The surface covered by this nanobody (VHH) was largely helical and rich in alanine, taking in a helix near the start of the target chain, the end of a middle helix with the loop after it, and the C-terminal helix. The target was a carrier domain-containing protein from Planctomycetia, or possibly one domain of it.

Target sequence: MIPSPTAPDDLAAAMPAVVDLIRSVSEKARTRIIQPETLLLEELALDSLDMVRVVMLMEDRHGVSIDLDEVADMRTAGDVARSLAREARAAA

Starting binder: EVQLVESGGGLVQPGRSLTLSCAASGFTVSTWNMGWYRQAPGKQRELVAAIVGTITLYADSVKGRFTISRDNAKNSIYLQMNSLRPEDTALYYCAAKKLGSDEIYWGQGTQVTVSS

Backbone model:
């Protein structure tokens, strides 16, 4: 069985939450335009420790559980949003 | 004591609209995961729409037609159901789940019947 990709509507629904999470972790990101293709490290200066903080806040605010192995594969804000949406649907 | 009371169900013609309401007591809807589920005869209960944190999610079969919303002042959630179809016929349940808990609280359900 081939897993379905994250639906565009789910991505769009999760993006505002991701933007808020990123801006909670990084003052520099508060003034940046953040879109699904925005690169976490190169454009937002979010390193591995910052991303752990994002995941911890995500779990606290949304009651979801993110596999930390997935964090290593997150390159864009959209990757974070897709993971959040997938886990939110599972938590529902 | 946690309680969920659904209302707004009924018999409607295809293409019409209904609004379901769920009044919550014993907890604050803004701090829990809230959702609408439905169960048609002979089928398993399925998720219709949910609010998880600030994220709203929908079943594919209802996207673009149904909208879940939350009114914190009334401690309630709603399901706006537009362009109803016969396959939407089901018993609709309000559900609530405390953040980080496995326990789900259910209402008694409200029947929606879409028929010509």

Every structure and binding effect described here was predicted by computation, not measured. Residues are numbered sequentially along each chain, without an antibody numbering scheme. Each step was made from, and compared with, the parent sequence, meaning the best design up to that point. All mutations were in the binder.

## Step 1: L99→D

L99→D, in CDR3, left predicted affinity about level, and the parent sequence was retained. The leucine had rested against target G63, whereas the aspartate formed a salt bridge with target R53 and the binder took a different pose. The new charge pair apparently traded one arrangement for another of similar worth.

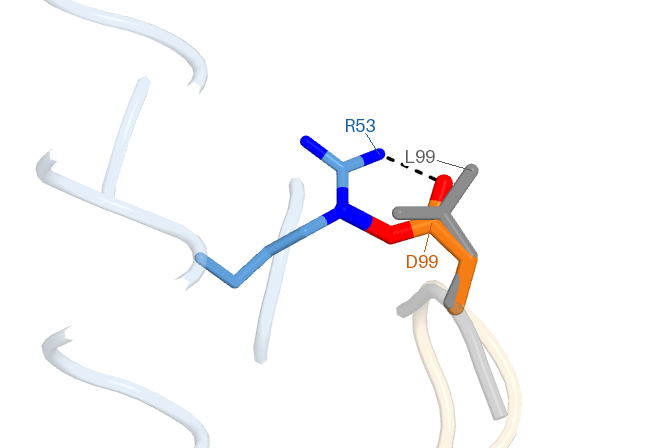
L99→D near target R53, with the old binder laid onto the new pose, the old side chain in gray, the new one in orange and the target in blue. Here and below, any dashes link polar atoms that lie close in one sampled model; the text goes by what most predictions agree on, which may be fewer bonds.

## Step 2: G53→T

With G53→T in CDR2, the binder was predicted to bind more tightly. Glycine had only grazed target R61 and H62, but threonine lay against H62 and hydrogen-bonded to it. Binder N33 also gained a hydrogen bond to the backbone of target A91. A short side chain carrying a hydroxyl probably filled empty space while giving the histidine a polar partner. The mutation was carried forward.

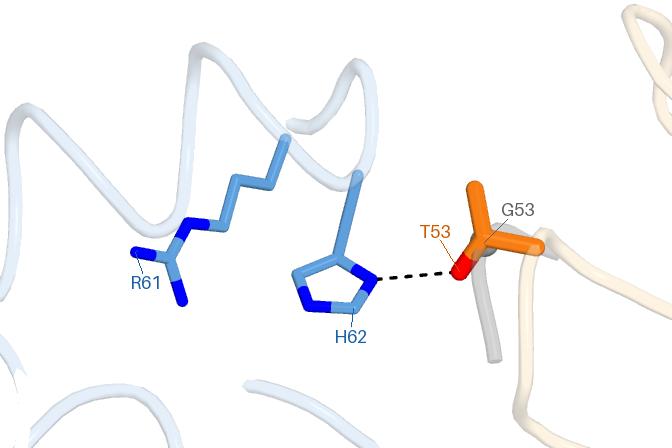
G53→T beside target R61 and H62.

## Step 3: N33→R

N33→R, in CDR1, came out far behind in the prediction and was dropped. Asparagine had bonded to the backbone of target A91; with arginine, the binder could not be placed reliably. The much longer, charged side chain may have found no room beside the end of the target chain.

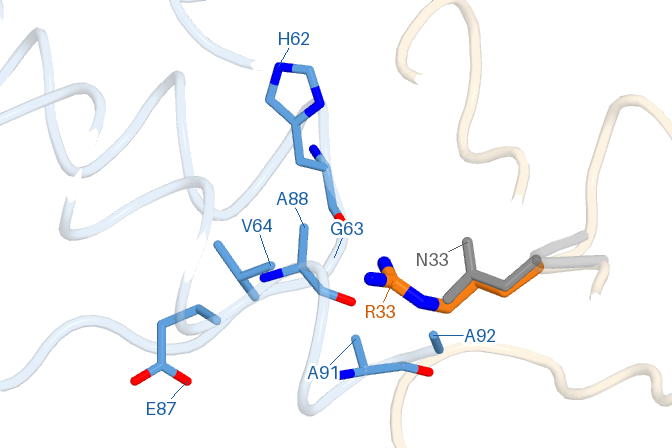
N33→R laid onto the parent's pose, among target residues including H62, A88, A91 and A92.

## Step 4: V52→I + T53→Y + L57→N

The CDR2 combination V52→I + T53→Y + L57→N was inferior by the score and was not kept. In the parent sequence, V52 touched target A88 and A92, T53 bonded to target H62, and L57 lay against target A88 and R89. The variant had no dependable pose. Added bulk at 52 and 53 or lost hydrophobic surface at 57 could have been responsible, but their effects could not be separated.

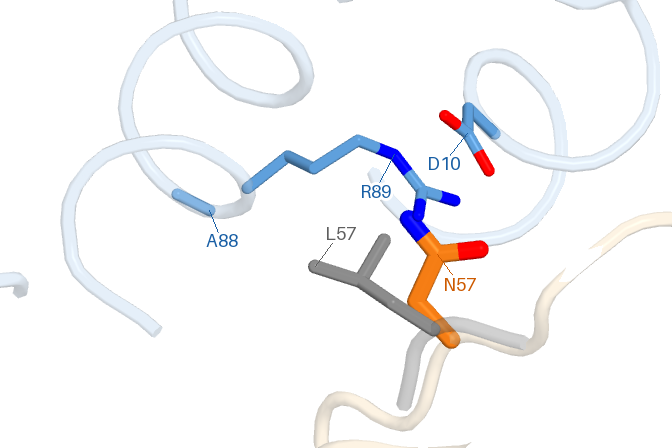
L57→N laid onto the parent's pose, near target D10, A88 and R89.

## Step 5: I55→L

Predicted affinity fell sharply with I55→L in CDR2, so isoleucine stayed. It had sat on a hydrophobic patch formed by target A13, A17 and L84, and the leucine variant's placement was uncertain. Since these side chains share a size and differ in branching, the patch seemed to require a particular shape as well as nonpolar character.

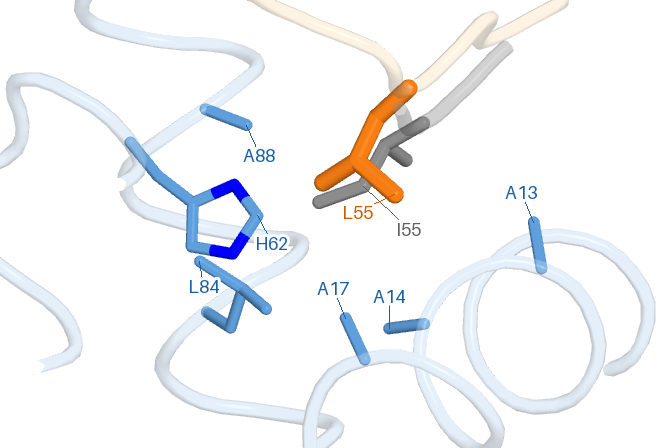
I55→L with target residues including A13, A17 and L84.

## Step 6: I55→F

I55→F was predicted to bind much more weakly and was discarded. No trustworthy arrangement replaced the isoleucine's fit against target A13, A17 and L84. Phenylalanine is hydrophobic too, but it is larger and, like leucine, lacks the branch next to the backbone. That supported the inference that shape mattered here.

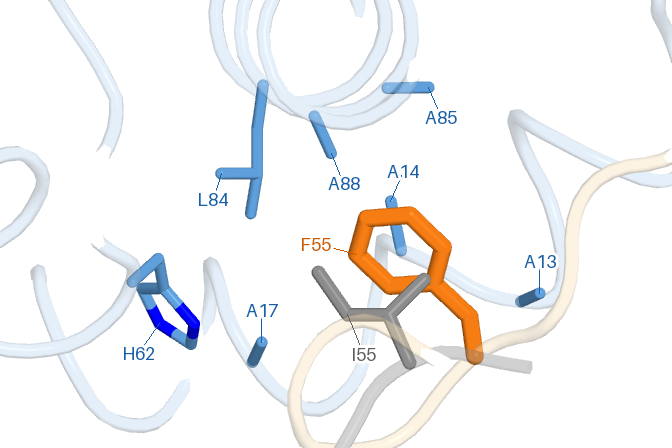
I55→F among target residues including A13, A17, L84 and A85.

## Step 7: T53→G + I55→L + L99→P

Together, T53→G + I55→L + L99→P were expected to hurt greatly, and none was retained. They removed the threonine bonded to target H62, the isoleucine on the hydrophobic patch, and the CDR3 leucine against target H62 and G63. The resulting pose was unresolved. I55→L had caused a large loss by itself, so this step said little about proline at 99.

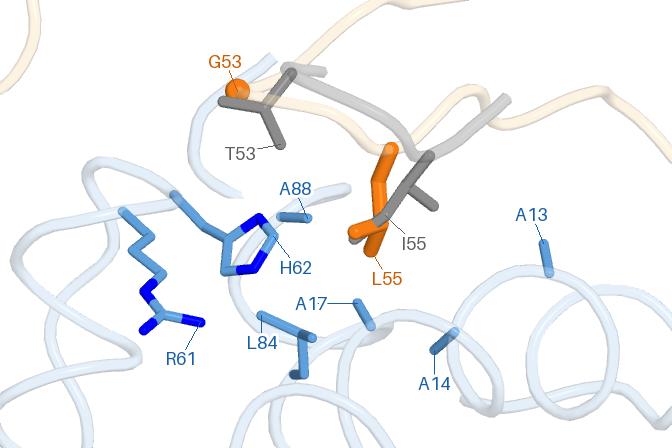
I55→L and T53→G, with target residues including A13, A17, H62 and L84.

## Step 8: T53→N

T53→N came out behind in the prediction, leaving threonine in place. Asparagine still touched and hydrogen-bonded to target H62, and binder I55 gained a contact with that histidine. The contacts did not explain the loss.

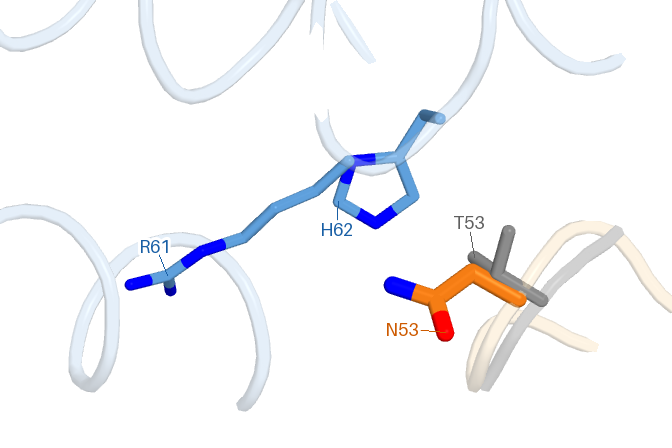
T53→N next to target R61 and H62.

## Step 9: V52→L

V52→L was far inferior by the score and was set aside. Valine had nestled against target A88 and A92, while the leucine variant yielded no reliable complex. Alanines let a partner approach closely, so even one more carbon may have been too much for the space.

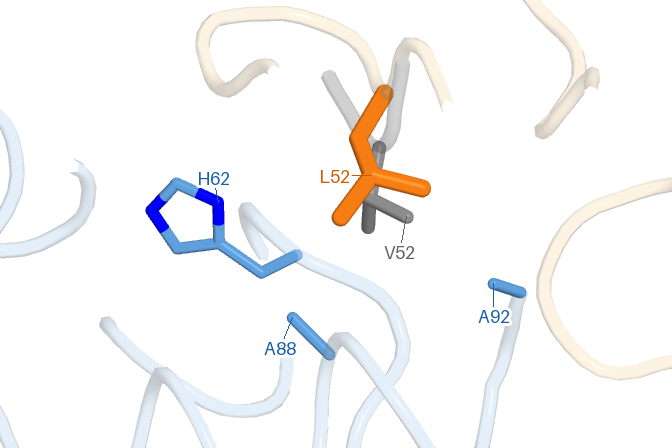
V52→L laid onto the parent's pose, beside target H62, A88 and A92.

## Step 10: N33→L

N33→L brought a steep fall in predicted affinity, and asparagine was kept. Leucine is similar in size, but its side chain cannot make the hydrogen bond to the backbone of target A91, and the binder's position became uncertain. Taken with the arginine result, this suggested that position 33 needed to be both compact and polar.

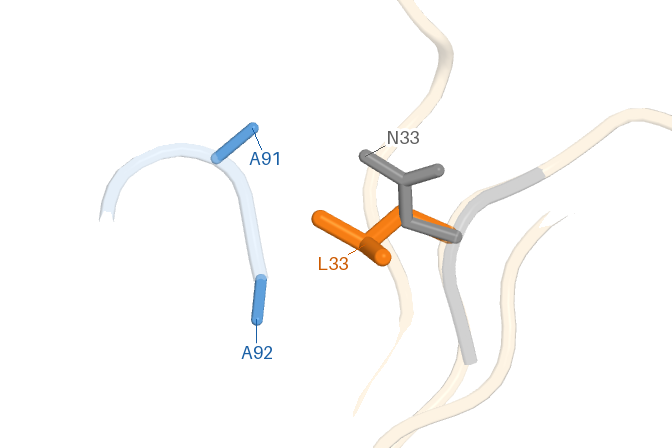
N33→L laid onto the parent's pose, near target A91 and A92.

## Step 11: K97→R

Predicted affinity rose greatly with K97→R in CDR3. Lysine had hydrogen-bonded to the backbone of target A91. Arginine bonded to the backbone of both A91 and A92 and also lay against A91. Carbonyl oxygens at the C-terminal end of a helix lack their usual partners, and the broad guanidinium group probably reached across them better than lysine's amine could. R97 became part of the parent sequence.

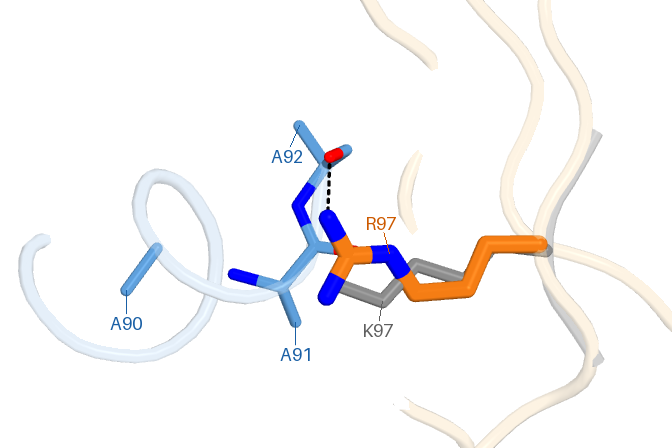
K97→R beside target A90, A91 and A92.

## Step 12: Y58→K

The CDR2 mutation Y58→K was predicted to bind far more weakly and was rejected. The backbone hydrogen bond from position 58 to target R89 survived. Elsewhere, binder L57 lost contact with target D10, and binder K63 was no longer near the like charge of R89. These changes hinted at a local shift but did not account for so large a loss.

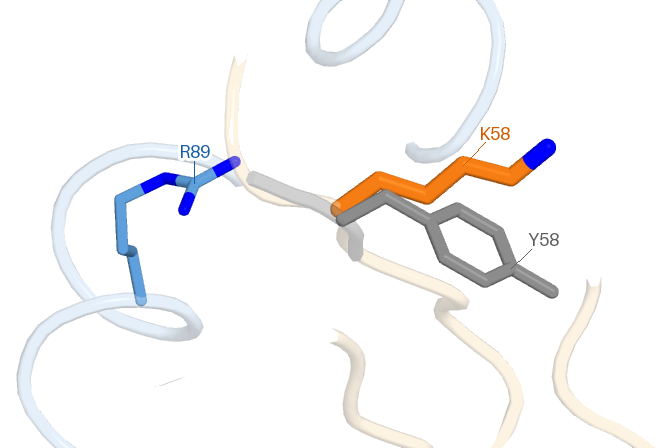
Y58→K with target R89.

## Step 13: Y58→D

Y58→D was expected to hurt, so the parent sequence stood. The backbone bond to target R89 again persisted, but the aspartate sat near the negative charge of target D9, and binder R97 lost its hydrogen bond and packing with target A91. Repulsion may have contributed, though the lysine result suggested that neither charge suited this position.

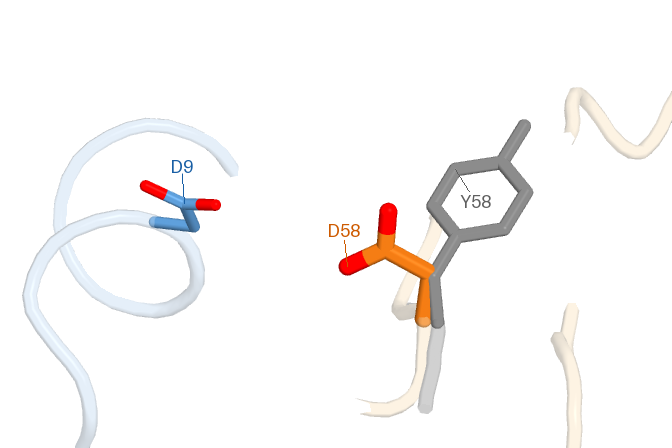
Y58→D near target D9.

## Step 14: V52→F

The prediction put V52→F far behind, and valine remained. Its close contact with target A88 and A92 gave way to a complex with no well-defined pose. As with leucine, the likely cause was too much bulk in a tight space.

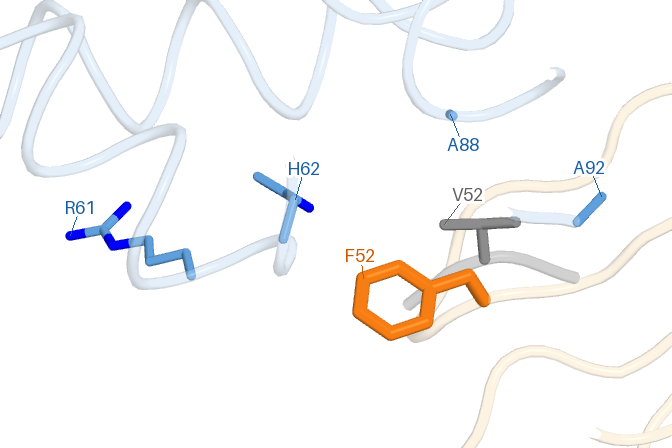
V52→F laid onto the parent's pose, with target R61, H62, A88 and A92.

## Step 15: T53→R

By the score, T53→R was greatly inferior, and it was not adopted. Arginine touched target R61 and H62, but exchanged threonine's hydrogen bond to H62 for one to the backbone of R61. Binder R97 also stopped resting against target A91. The long side chain may have disturbed the seating of the binder despite finding contacts of its own.

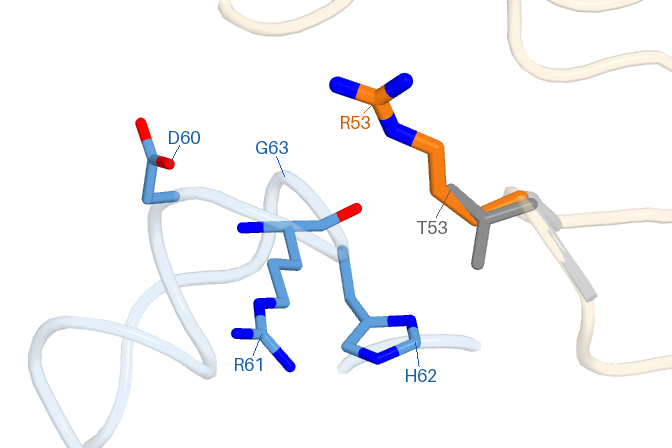
T53→R beside target D60, R61, H62 and G63.

## Step 16: Y58→H + L99→W + G100→Y

Y58→H + L99→W + G100→Y came out ahead in the prediction, and all were carried forward. Histidine preserved the backbone bond to target R89. In CDR3, L99 had by now only brushed target R61, H62 and G63, whereas tryptophan lay across D60 through G63. Binder G100 had scarcely reached target G63, while tyrosine covered G63 and V64. Binder R97 gained a backbone hydrogen bond with target A90 and lost the one with A91.

Flat aromatic rings plausibly suited this loop, where the target's glycine leaves the backbone accessible. No mutation in the set was tested alone, however, so the gain belonged to the combination.

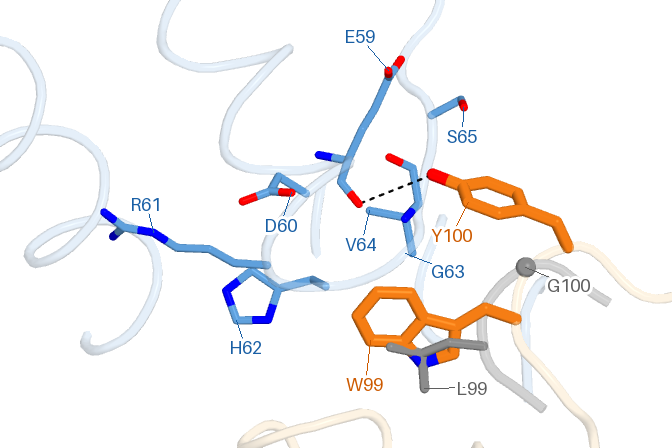
L99→W and G100→Y along target residues E59 through S65.

## The best design and what the target favored

The best design carried G53→T + Y58→H + K97→R + L99→W + G100→Y. It was predicted to bind far more tightly than the starting binder, and its interface was modelled with confidence.

Final binder: EVQLVESGGGLVQPGRSLTLSCAASGFTVSTWNMGWYRQAPGKQRELVAAIVTTITLHADSVKGRFTISRDNAKNSIYLQMNSLRPEDTALYYCAARKWYSDEIYWGQGTQVTVSS

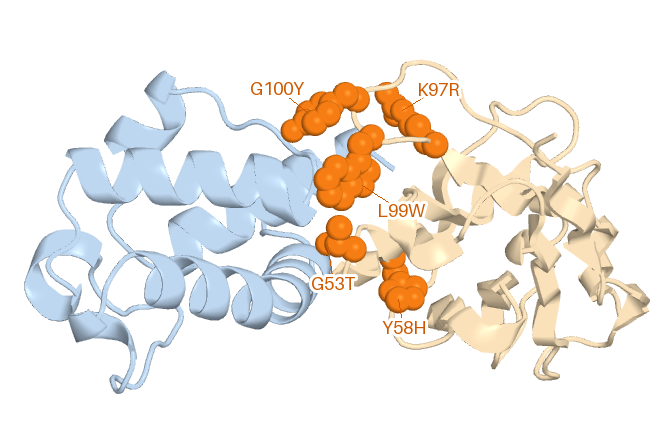
The whole final complex, with the target in pale blue, the binder in pale orange and the side chains that differ from the start as orange spheres.

On the target's alanine-rich helices, the predictions favored closely fitting hydrophobic side chains: binder V52 against A88 and A92, and binder I55 against A13, A17 and L84. Leucine or phenylalanine at either position was expected to hurt badly. Binder L57 lay on target D10, A88 and R89, although it was never varied alone. Against target H62, threonine at binder position 53 was preferred to glycine, asparagine and arginine.

At the target's C-terminal end, the predictions favored hydrogen-bond donors that could reach the backbone of A90 through A92. These were a compact asparagine at binder position 33 and arginine in preference to lysine at 97, joined by the unvaried framework residue Y37. Aromatic side chains at binder positions 99 and 100 covered target D60 through V64 and were favored as a set with histidine at 58, which kept its backbone bond to target R89. The changes to avoid, by these predictions, were extra bulk at 52, altered branching at 55, a long or nonpolar side chain at 33, and a charged one such as lysine or aspartate at 58.